Mutating a minibinder against a Staphylococcus HAD hydrolase family protein

Target, a HAD hydrolase family protein from Staphylococcus: MNLQFVVTDMDGTFLDSQSAFDREAFCRLKVRCEEKGIRFVFCTGKQCDRVVRILNGLEKDTYIVGDSATRIQYNGDNIWPQTFERELGLSLIQRLQQLLGCSQASTIAFGDGLNDVELFNAASIKVAMDNAYPELKRKADLIAKDHNHNGVIHTLNVLLDLEA

Starting binder: NEEEEALEPAKRILRKLMRFMLILSDMPSDPELEKEKKRLKEKVKKLLKEFQEIEKSDDKDKIEQLKELLKEGKKVKKEIEKAMQ

Predicted starting complex, target first:
């Protein structure tokens, strides 16, 4: 396993039922990911600016695919993926993978809803939250603890411990 | 192709091992189980590292290496299942 790209939904996945997350645990995880060259991508229907307010400084050096997959934000800038031919039909996540040189083979995705199948399609390791819809769980490779028990951060720490 | 036919089962067993390590990490344990968890973790790490090396290689025996990795992965899976009982 050679992870380069972490893609996670927010509501019901990275964020708990109070729309919060364990900030200190995420800080520690970011350091581990930075040391390994792993990039973090948040995917949400929310506006990118709302995601920035929620992360409140911890969005630094992360990618935000927001506004229902119409915008990518990185360190306060709107990133416009290079437009190749429209007939390729690539999602914004797949375009970001191309821009950053990250492949599906090096991507892990976390989700809880049926719309998160799109994230799974971009990933080689598909993780459904324990609170996820049964249909998404059936498509998953791994089941993480639910969103109220730090499932995304916990799973990544366990998997990073398996890397040399 | 024949290489892809060997790659897919190897990937599947490694994902299954990762799934089992997540389950095992959450089980309440005594000192004996903690020792077993550590031993099994090292076996899974070794297989994941071996897979990375095989996947990057151009060796003529890559397919046989993948088949041997699959065989060892199945053995480790059984060890983890026993530890979970």
């Amino acid at each position: 396993m050679n992870l380069q790209f972490v893609v996670t939904d927010m509501d019901g996945t990275f964020l708990d039922s109070q729309s919060a997350f364990d900030r200190e645990a995420f800080c520690r995880l970011k350091v581990r990911c930075e040391e390994k060259g792993i990039r973090f991508v948040f995917c949400t229907g929310k506006q990118c600016d709302r995601v920035v307010r929620i992360l409140n400084g911890l969005e630094k050096d992360t990618y935000i695919v927001g506004d229902s997959a119409t915008r990518i934000q990185y360190n306060g800038d709107n990133i416009w993926p290079q437009t190749f031919e429209r007939e390729l039909g690539l999602s914004l996540i797949q375009r970001l993978q191309q821009l950053l040189g990250c492949s599906q083979a090096s991507t892990i995705a976390f989700g809880d809803g049926l719309n998160d199948v799109e994230l799974f399609n971009a990933a080689s390791i598909k993780v459904a939250m324990d609170n996820a819809y049964p249909e998404l769980k059936r498509k998953a490779d791994l089941i993480a603890k639910d969103h109220n028990h730090n499932g995304v951060i916990h799973t990544l720490n366990v998997l990073l411990d398996l890397e040399a | 192709n024949e290489e892809e036919e060997a790659l897919e089962p190897a990937k599947r067993i490694l994902r299954k091992l990762m799934r089992f390590m997540l389950i095992l990490s959450d089980m309440p344990s005594d000192p004996e189980l903690e020792k077993e968890k550590k031993r099994l973790k090292e076996k899974v790490k070794k297989l994941l590292k071996e897979f990375q090396e095989i996947e990057k290689s151009d060796d003529k025996d890559k397919i046989e290496q993948l088949k041997e990795l699959l065989k060892e992965g199945k053995k480790v899976k059984k060890e983890i299942e026993k530890a979970m009982q």

Every structure and every effect on binding described here is a computed prediction, not a measurement.

1. Q: The starting binder, our current lead, receives lysine in place of Arg19, glutamate in place of Lys45 and methionine in place of Gln52. The old residues meet target Leu142, Leu162 and the Met1 backbone, respectively. Does this reduce the binder's predicted affinity? A: Yes, greatly. The mutant has no reliable modelled placement. The charge reversal and the removal of Gln52's hydrogen-bonding group are possible causes, but their effects cannot be separated.

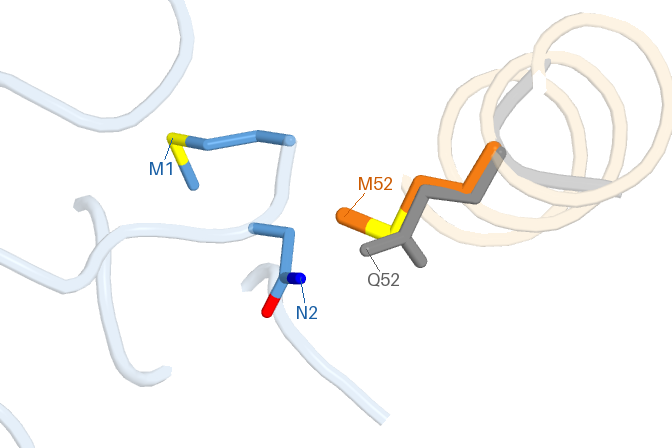
Methionine (orange) in place of Gln52 (gray), overlaid on the earlier pose, with target Met1 and Asn2 (blue). The close-ups each come from a single predicted structure, whose polar contacts are dashed; some don't hold up in repeat predictions, and the text doesn't count them.

2. Q: Lys45, in the binder's second helix, lies against target Leu162. Is valine in place of Lys45 harmful or helpful? A: Very harmful to predicted binding, apparently. No convincing complex emerges. Lysine's long carbon stem may cover Leu162 better than short, branched valine, which is also less suited to a helix.

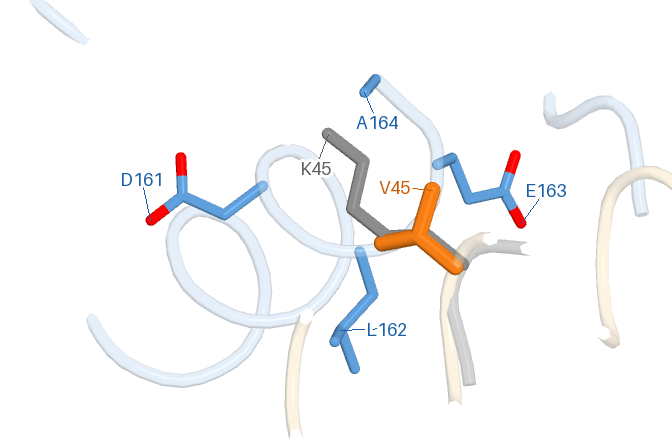
Valine in place of Lys45, with target Asp161, Leu162, Glu163 and Ala164.

3. Q: Binder Val44 also rests on target Leu162. Please excuse the basic question, but what does alanine in place of Val44 do to predicted affinity? A: Reduces it sharply. Alanine only grazes Leu162, and binder Arg15 loses its salt bridge to target Asp141. Removing hydrophobic bulk here probably loosens the wider interface.

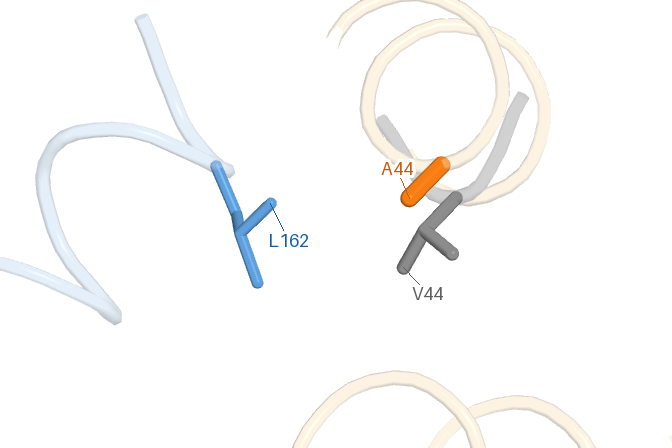
Alanine in place of Val44, with target Leu162.

4. Q: Binder Met21 and Leu48 press against target Leu162, while binder Asp26 forms a salt bridge with target Lys145 and a hydrogen bond with target His154. Do alanine in place of Met21, alanine in place of Asp26 and lysine in place of Leu48 reduce predicted affinity? A: Yes, by a wide margin. The binder's position becomes uncertain, plausibly because hydrophobic cover and a charge pair are removed together.

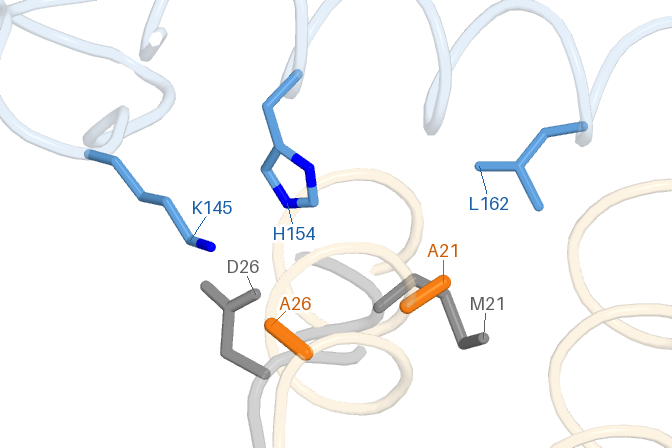
Alanines in place of Asp26 and Met21, overlaid on the earlier pose, with target Lys145, His154 and Leu162.

5. Q: This mutant has glutamate in place of Asp26, the partner of target Lys145 and His154. It also has methionine in place of Lys45 and glutamate in place of Leu48, both beside target Leu162. Is that harmful or helpful? A: Very harmful, the prediction suggests. No dependable binding arrangement appears. A charge at position 48 may suit the target's leucine poorly, though the other mutations could contribute.

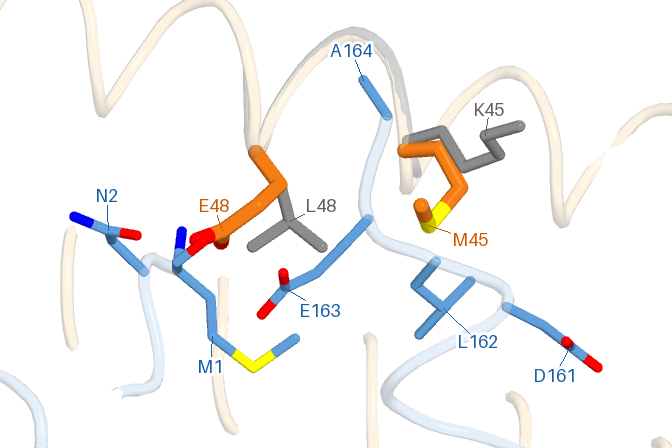
Glutamate in place of Leu48 and methionine in place of Lys45, overlaid on the earlier pose, with target Met1, Asp161 and Leu162.

6. Q: Met18, in the binder's first helix, nestles among target Met1, Ile125 and Leu159. What does leucine in place of Met18 do to expected affinity? A: Reduces it. Leucine keeps only the Leu159 contact. Although also hydrophobic, it seems to lack the reach and flexibility to span this patch.

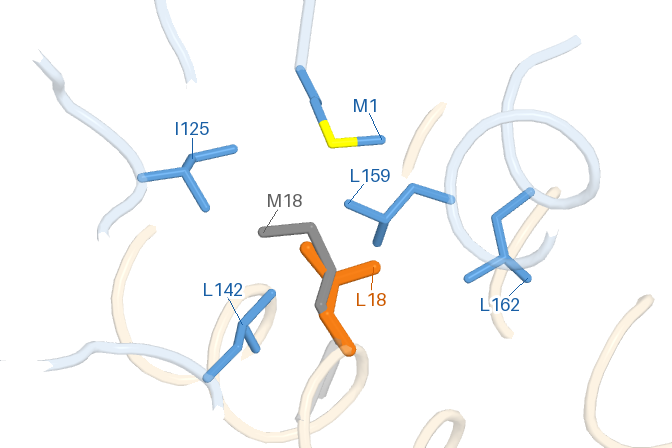
Leucine in place of Met18, with target Met1, Ile125 and Leu159.

7. Q: Binder Leu22 sits on target Thr155 and Val158, binder Asp26 pairs with target Lys145 and His154, and binder Lys45 meets target Leu162. Do methionine in place of Leu22, phenylalanine in place of Asp26 and tyrosine in place of Lys45 reduce predicted affinity? A: Yes, severely. The mutant cannot be placed with confidence. Phenylalanine cannot form the salt bridge, and the new rings may crowd the interface, but no mutation can be singled out.

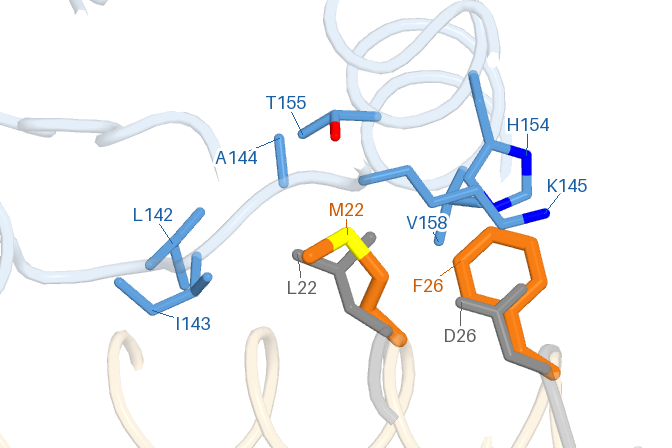
Methionine in place of Leu22 and phenylalanine in place of Asp26, overlaid on the earlier pose, with target Lys145, His154, Thr155 and Val158.

8. Q: Arg15, in the binder's first helix, leans on target Asp141 and forms a salt bridge with it. Is histidine in place of Arg15 harmful or helpful? A: Harmful to modelled binding, apparently. Histidine still touches Asp141, but the bridge goes, as does binder Arg19's packing against target Leu142. Shorter and mostly neutral, histidine probably leaves the aspartate's charge poorly matched.

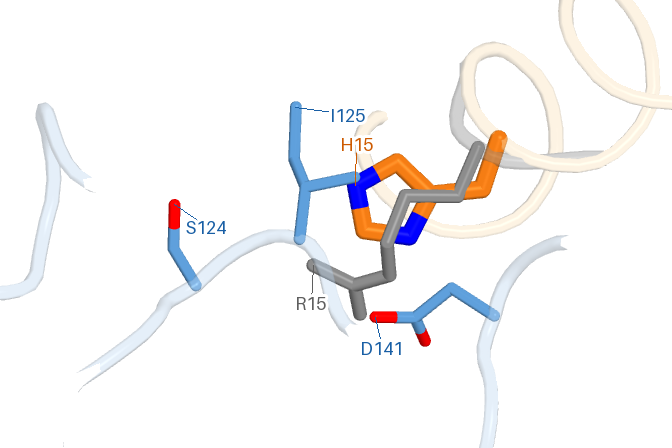
Histidine in place of Arg15, with target Ser124, Ile125 and Asp141.

9. Q: Glu72, in the binder's third helix, has no lasting contact with the target. What does aspartate in place of Glu72 do to predicted affinity? A: Raises it, and this mutant becomes the current lead. Aspartate makes no consistent contact either, so the contacts do not explain the gain.

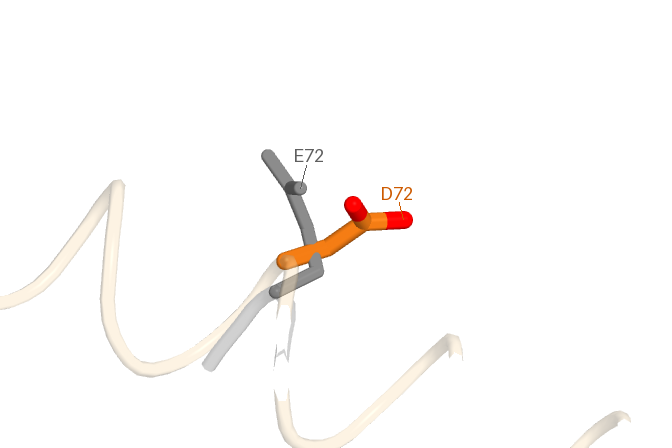
Aspartate in place of Glu72, with no target residue near enough to draw.

10. Q: Lys11, in the binder's first helix, has no regular partner on the target. Does arginine in place of Lys11 reduce predicted affinity? A: No, it raises it, and Arg11 joins Asp72 in the current lead. Arginine lies against target Met1. Binder Leu22 gains target Leu142, and binder Ser25 trades its hydrogen bond to target His154 for contact with target Val158. Binder Arg19 and Lys41 ease away from target Leu142 and Leu162, respectively. Arginine's longer reach may extend the interface and reseat the helix.

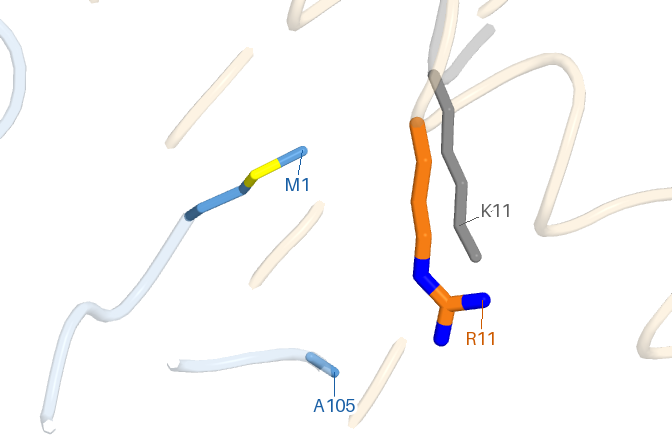
Arginine in place of Lys11, with target Met1 and Ala105.

11. Q: Binder Arg11 touches target Met1, binder Met18 spans target Met1, Ile125 and Leu159, and binder Ser25 meets target Val158. Are glutamate in place of Arg11, proline in place of Met18 and methionine in place of Ser25 harmful or helpful? A: Very harmful together, by prediction. No trustworthy complex results. Proline tends to break helices, making it a likely but unproven cause.

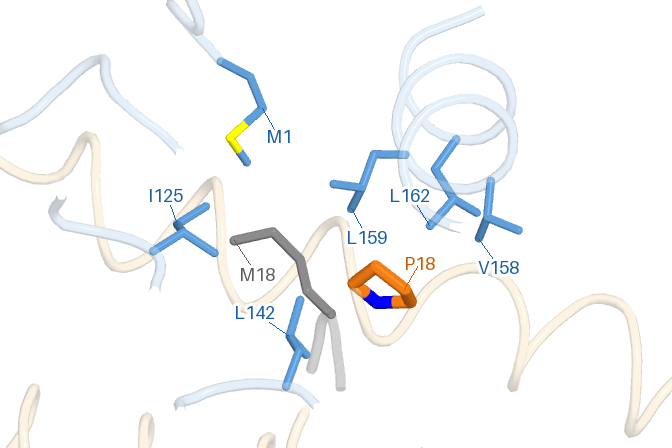
Proline in place of Met18, with target Met1, Ile125 and Leu159.

12. Q: Binder Lys45 and Leu48 flank target Leu162, and binder Gln52 now just brushes target Asn2. What do valine in place of Lys45, glutamate in place of Leu48 and isoleucine in place of Gln52 do to computed affinity? A: Reduce it greatly. Val45 contacts target Leu162 and Ala164, Glu48 leaves Leu162 to hydrogen-bond with the target's Met1 backbone, and Ile52 skims that methionine. Lost hydrophobic contact at position 48 may matter, although Val45 alone is already costly in mutant 2.

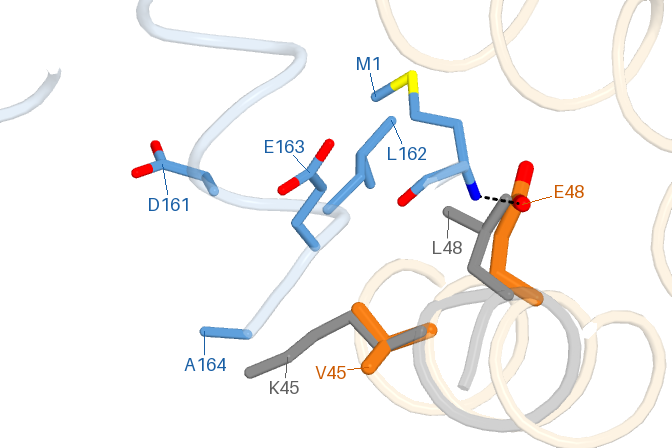
Valine in place of Lys45 and glutamate in place of Leu48, with target Met1, Leu162 and Ala164.

13. Q: Glu36, in the binder's second helix, makes no persistent target contact. Does phenylalanine in place of Glu36 reduce predicted affinity? A: Yes, it reduces it. Phenylalanine finds no partner either. Binder Arg19 regains target Leu142, and binder Ser25 switches from target Val158 back to His154, but these shifts do not clearly explain the loss.

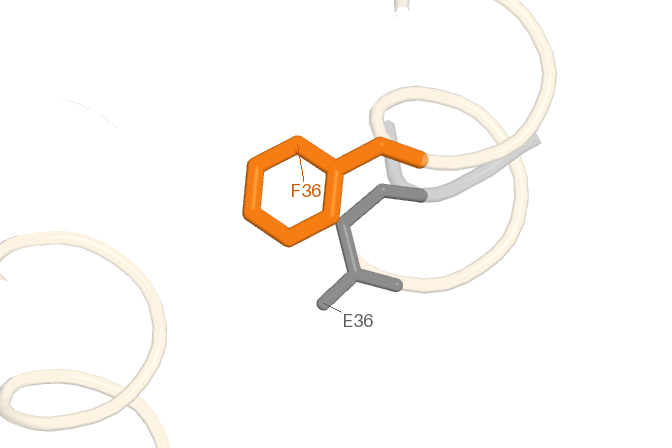
Phenylalanine in place of Glu36, with no target residue near enough to draw.

14. Q: Binder Leu22 covers target Leu142, Thr155 and Val158, while binder Lys41 and Leu48 meet target Asp161 and Leu162, respectively. Are proline in place of Leu22, arginine in place of Lys41 and phenylalanine in place of Leu48 harmful or helpful? A: Very harmful to predicted binding, apparently. The binder docks differently: Pro22 is disengaged, Arg41 forms a salt bridge with target Asp141, and Phe48 lies on target Leu142, Thr155, Val158 and Leu159. Proline may distort the first helix, letting the second take over its patch in a poorer arrangement.

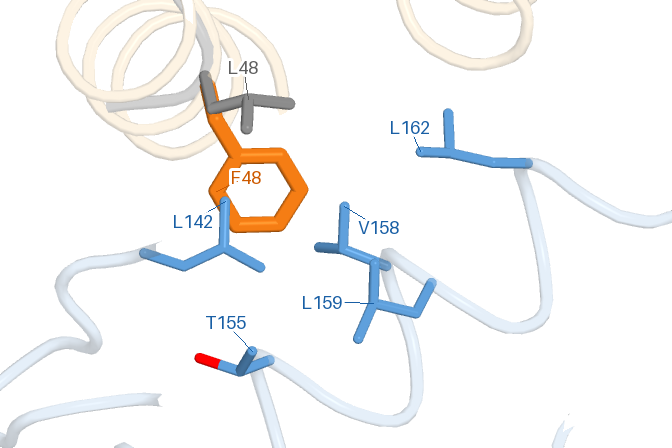
Phenylalanine in place of Leu48, with the old binder overlaid on the new pose, beside target Leu142, Thr155, Val158 and Leu159.

15. Q: In the current lead, Leu22 still covers target Leu142, Thr155 and Val158. What does glutamine in place of Leu22 do to predicted affinity? A: Reduces it drastically. This mutation alone leaves the binder without a credible placement. A polar amide is probably a poor match for this largely hydrophobic surface, where it would give up water for little return.

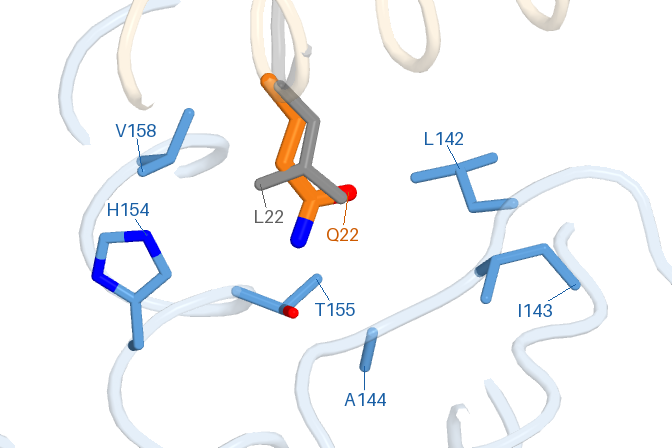
Glutamine in place of Leu22, overlaid on the earlier pose, with target Leu142, Thr155 and Val158.

16. Q: Binder Arg19 only grazes target Asp141 and Leu142, and Glu68 and Lys82, in the binder's third helix, have no regular target partners. Do glutamine in place of Arg19, glutamine in place of Glu68 and arginine in place of Lys82 reduce predicted affinity? A: No, they raise it, and all three enter the current lead. Gln19 hydrogen-bonds to the backbone of target Ile143, while the other two remain unengaged. Binder Ser25 regains its hydrogen bond to target His154. Binder Met18, Leu22 and Ser25 lose their packing against target Ile125, Leu142 and Val158, respectively. An amide suits the exposed backbone of a strand and may explain the gain, but Gln19 is not tested alone.

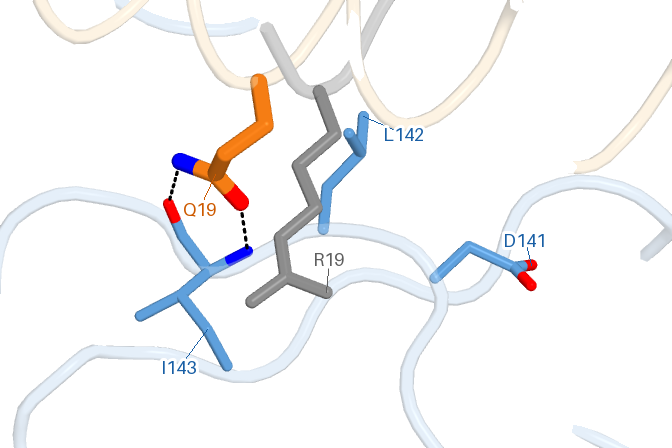
Glutamine in place of Arg19, with target Asp141, Leu142 and Ile143.

17. Q: Binder Arg15 now hydrogen-bonds to the backbone of target Ser124 as well as pairing with target Asp141. Binder Met21 touches target Leu162, and binder Leu22 touches target Thr155 and Val158. Are leucine in place of Arg15, threonine in place of Met21 and asparagine in place of Leu22 harmful or helpful? A: Very harmful, as modelled. No clear docking position emerges. Asparagine may share glutamine's mismatch at position 22, though the other mutations cloud the comparison.

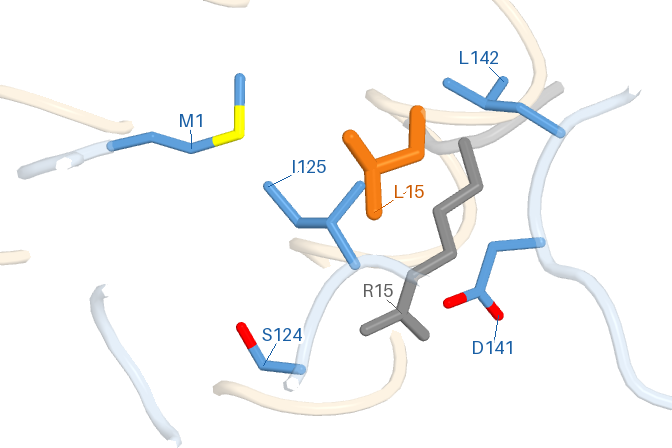
Leucine in place of Arg15, with target Met1, Ser124, Ile125, Asp141 and Leu142.

18. Q: Binder Arg15 still holds target Ser124 and Asp141, binder Lys49 brushes target Ala164, and binder Lys75 has no lasting target contact. What do leucine in place of Arg15, alanine in place of Lys49 and aspartate in place of Lys75 do to predicted affinity? A: Raise it, and all three are kept. Leu15 rests against Asp141, while binder Arg11 takes over the salt bridge and the hydrogen bond to the Ser124 backbone. Ala49 and Asp75 do not engage the target. This handover may explain why losing Arg15 is tolerated here but not in mutant 8, which lacks Arg11. The gain cannot be assigned to any one mutation.

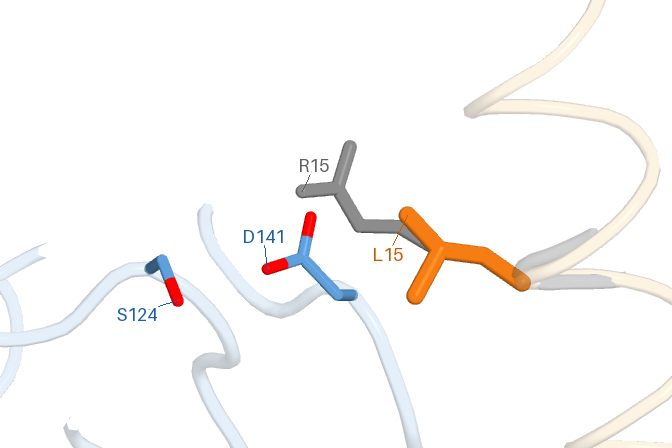
Leucine in place of Arg15, with target Ser124 and Asp141.

The best design overall is mutant 18, predicted to bind far better than the starting binder: NEEEEALEPARRILLKLMQFMLILSDMPSDPELEKEKKRLKEKVKKLLAEFQEIEKSDDKDKIEQLKQLLKDGKDVKKEIERAMQ

It carries Arg11, Leu15, Gln19, Ala49, Gln68, Asp72, Asp75 and Arg82 as its changes from the start.

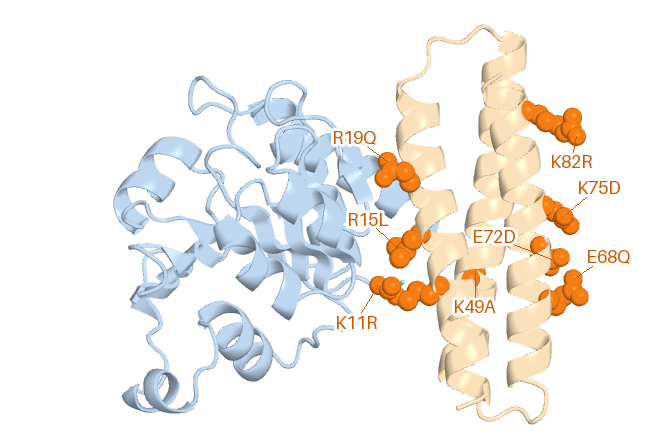
The whole final complex, with the target pale blue, the binder pale orange and side chains that differ from the start as orange spheres.

What does this target want from a binder? The predictions favor a hydrophobic centre that covers the target's helix. Binder Leu22 sits on target Thr155 and Val158, flexible binder Met18 reaches target Met1 and Leu159, and binder Val44 and Lys45 press against target Leu162. Single mutations support each of these choices. Binder Met21, Lys41 and Leu48 also surround Leu162, though they are only changed in combinations.

Around that centre, the predictions favor matched polar partners. Target Asp141 is best served by arginine, supplied in the final binder by Arg11 and Arg12. Binder Gln19 bonds to the backbone of target Ile143, binder Ser25 to target His154, and acidic binder Asp26 pairs with target Lys145.

The predictions argue against shorter side chains at binder positions 18, 44 and 45, a polar one at 22, and leaving target Asp141 without a positive partner. With less certainty, they also argue against a charge at binder position 48 and proline in the first helix. Binder positions outside the interface, such as 36 and 72, can move predicted binding either way for reasons the contacts do not reveal.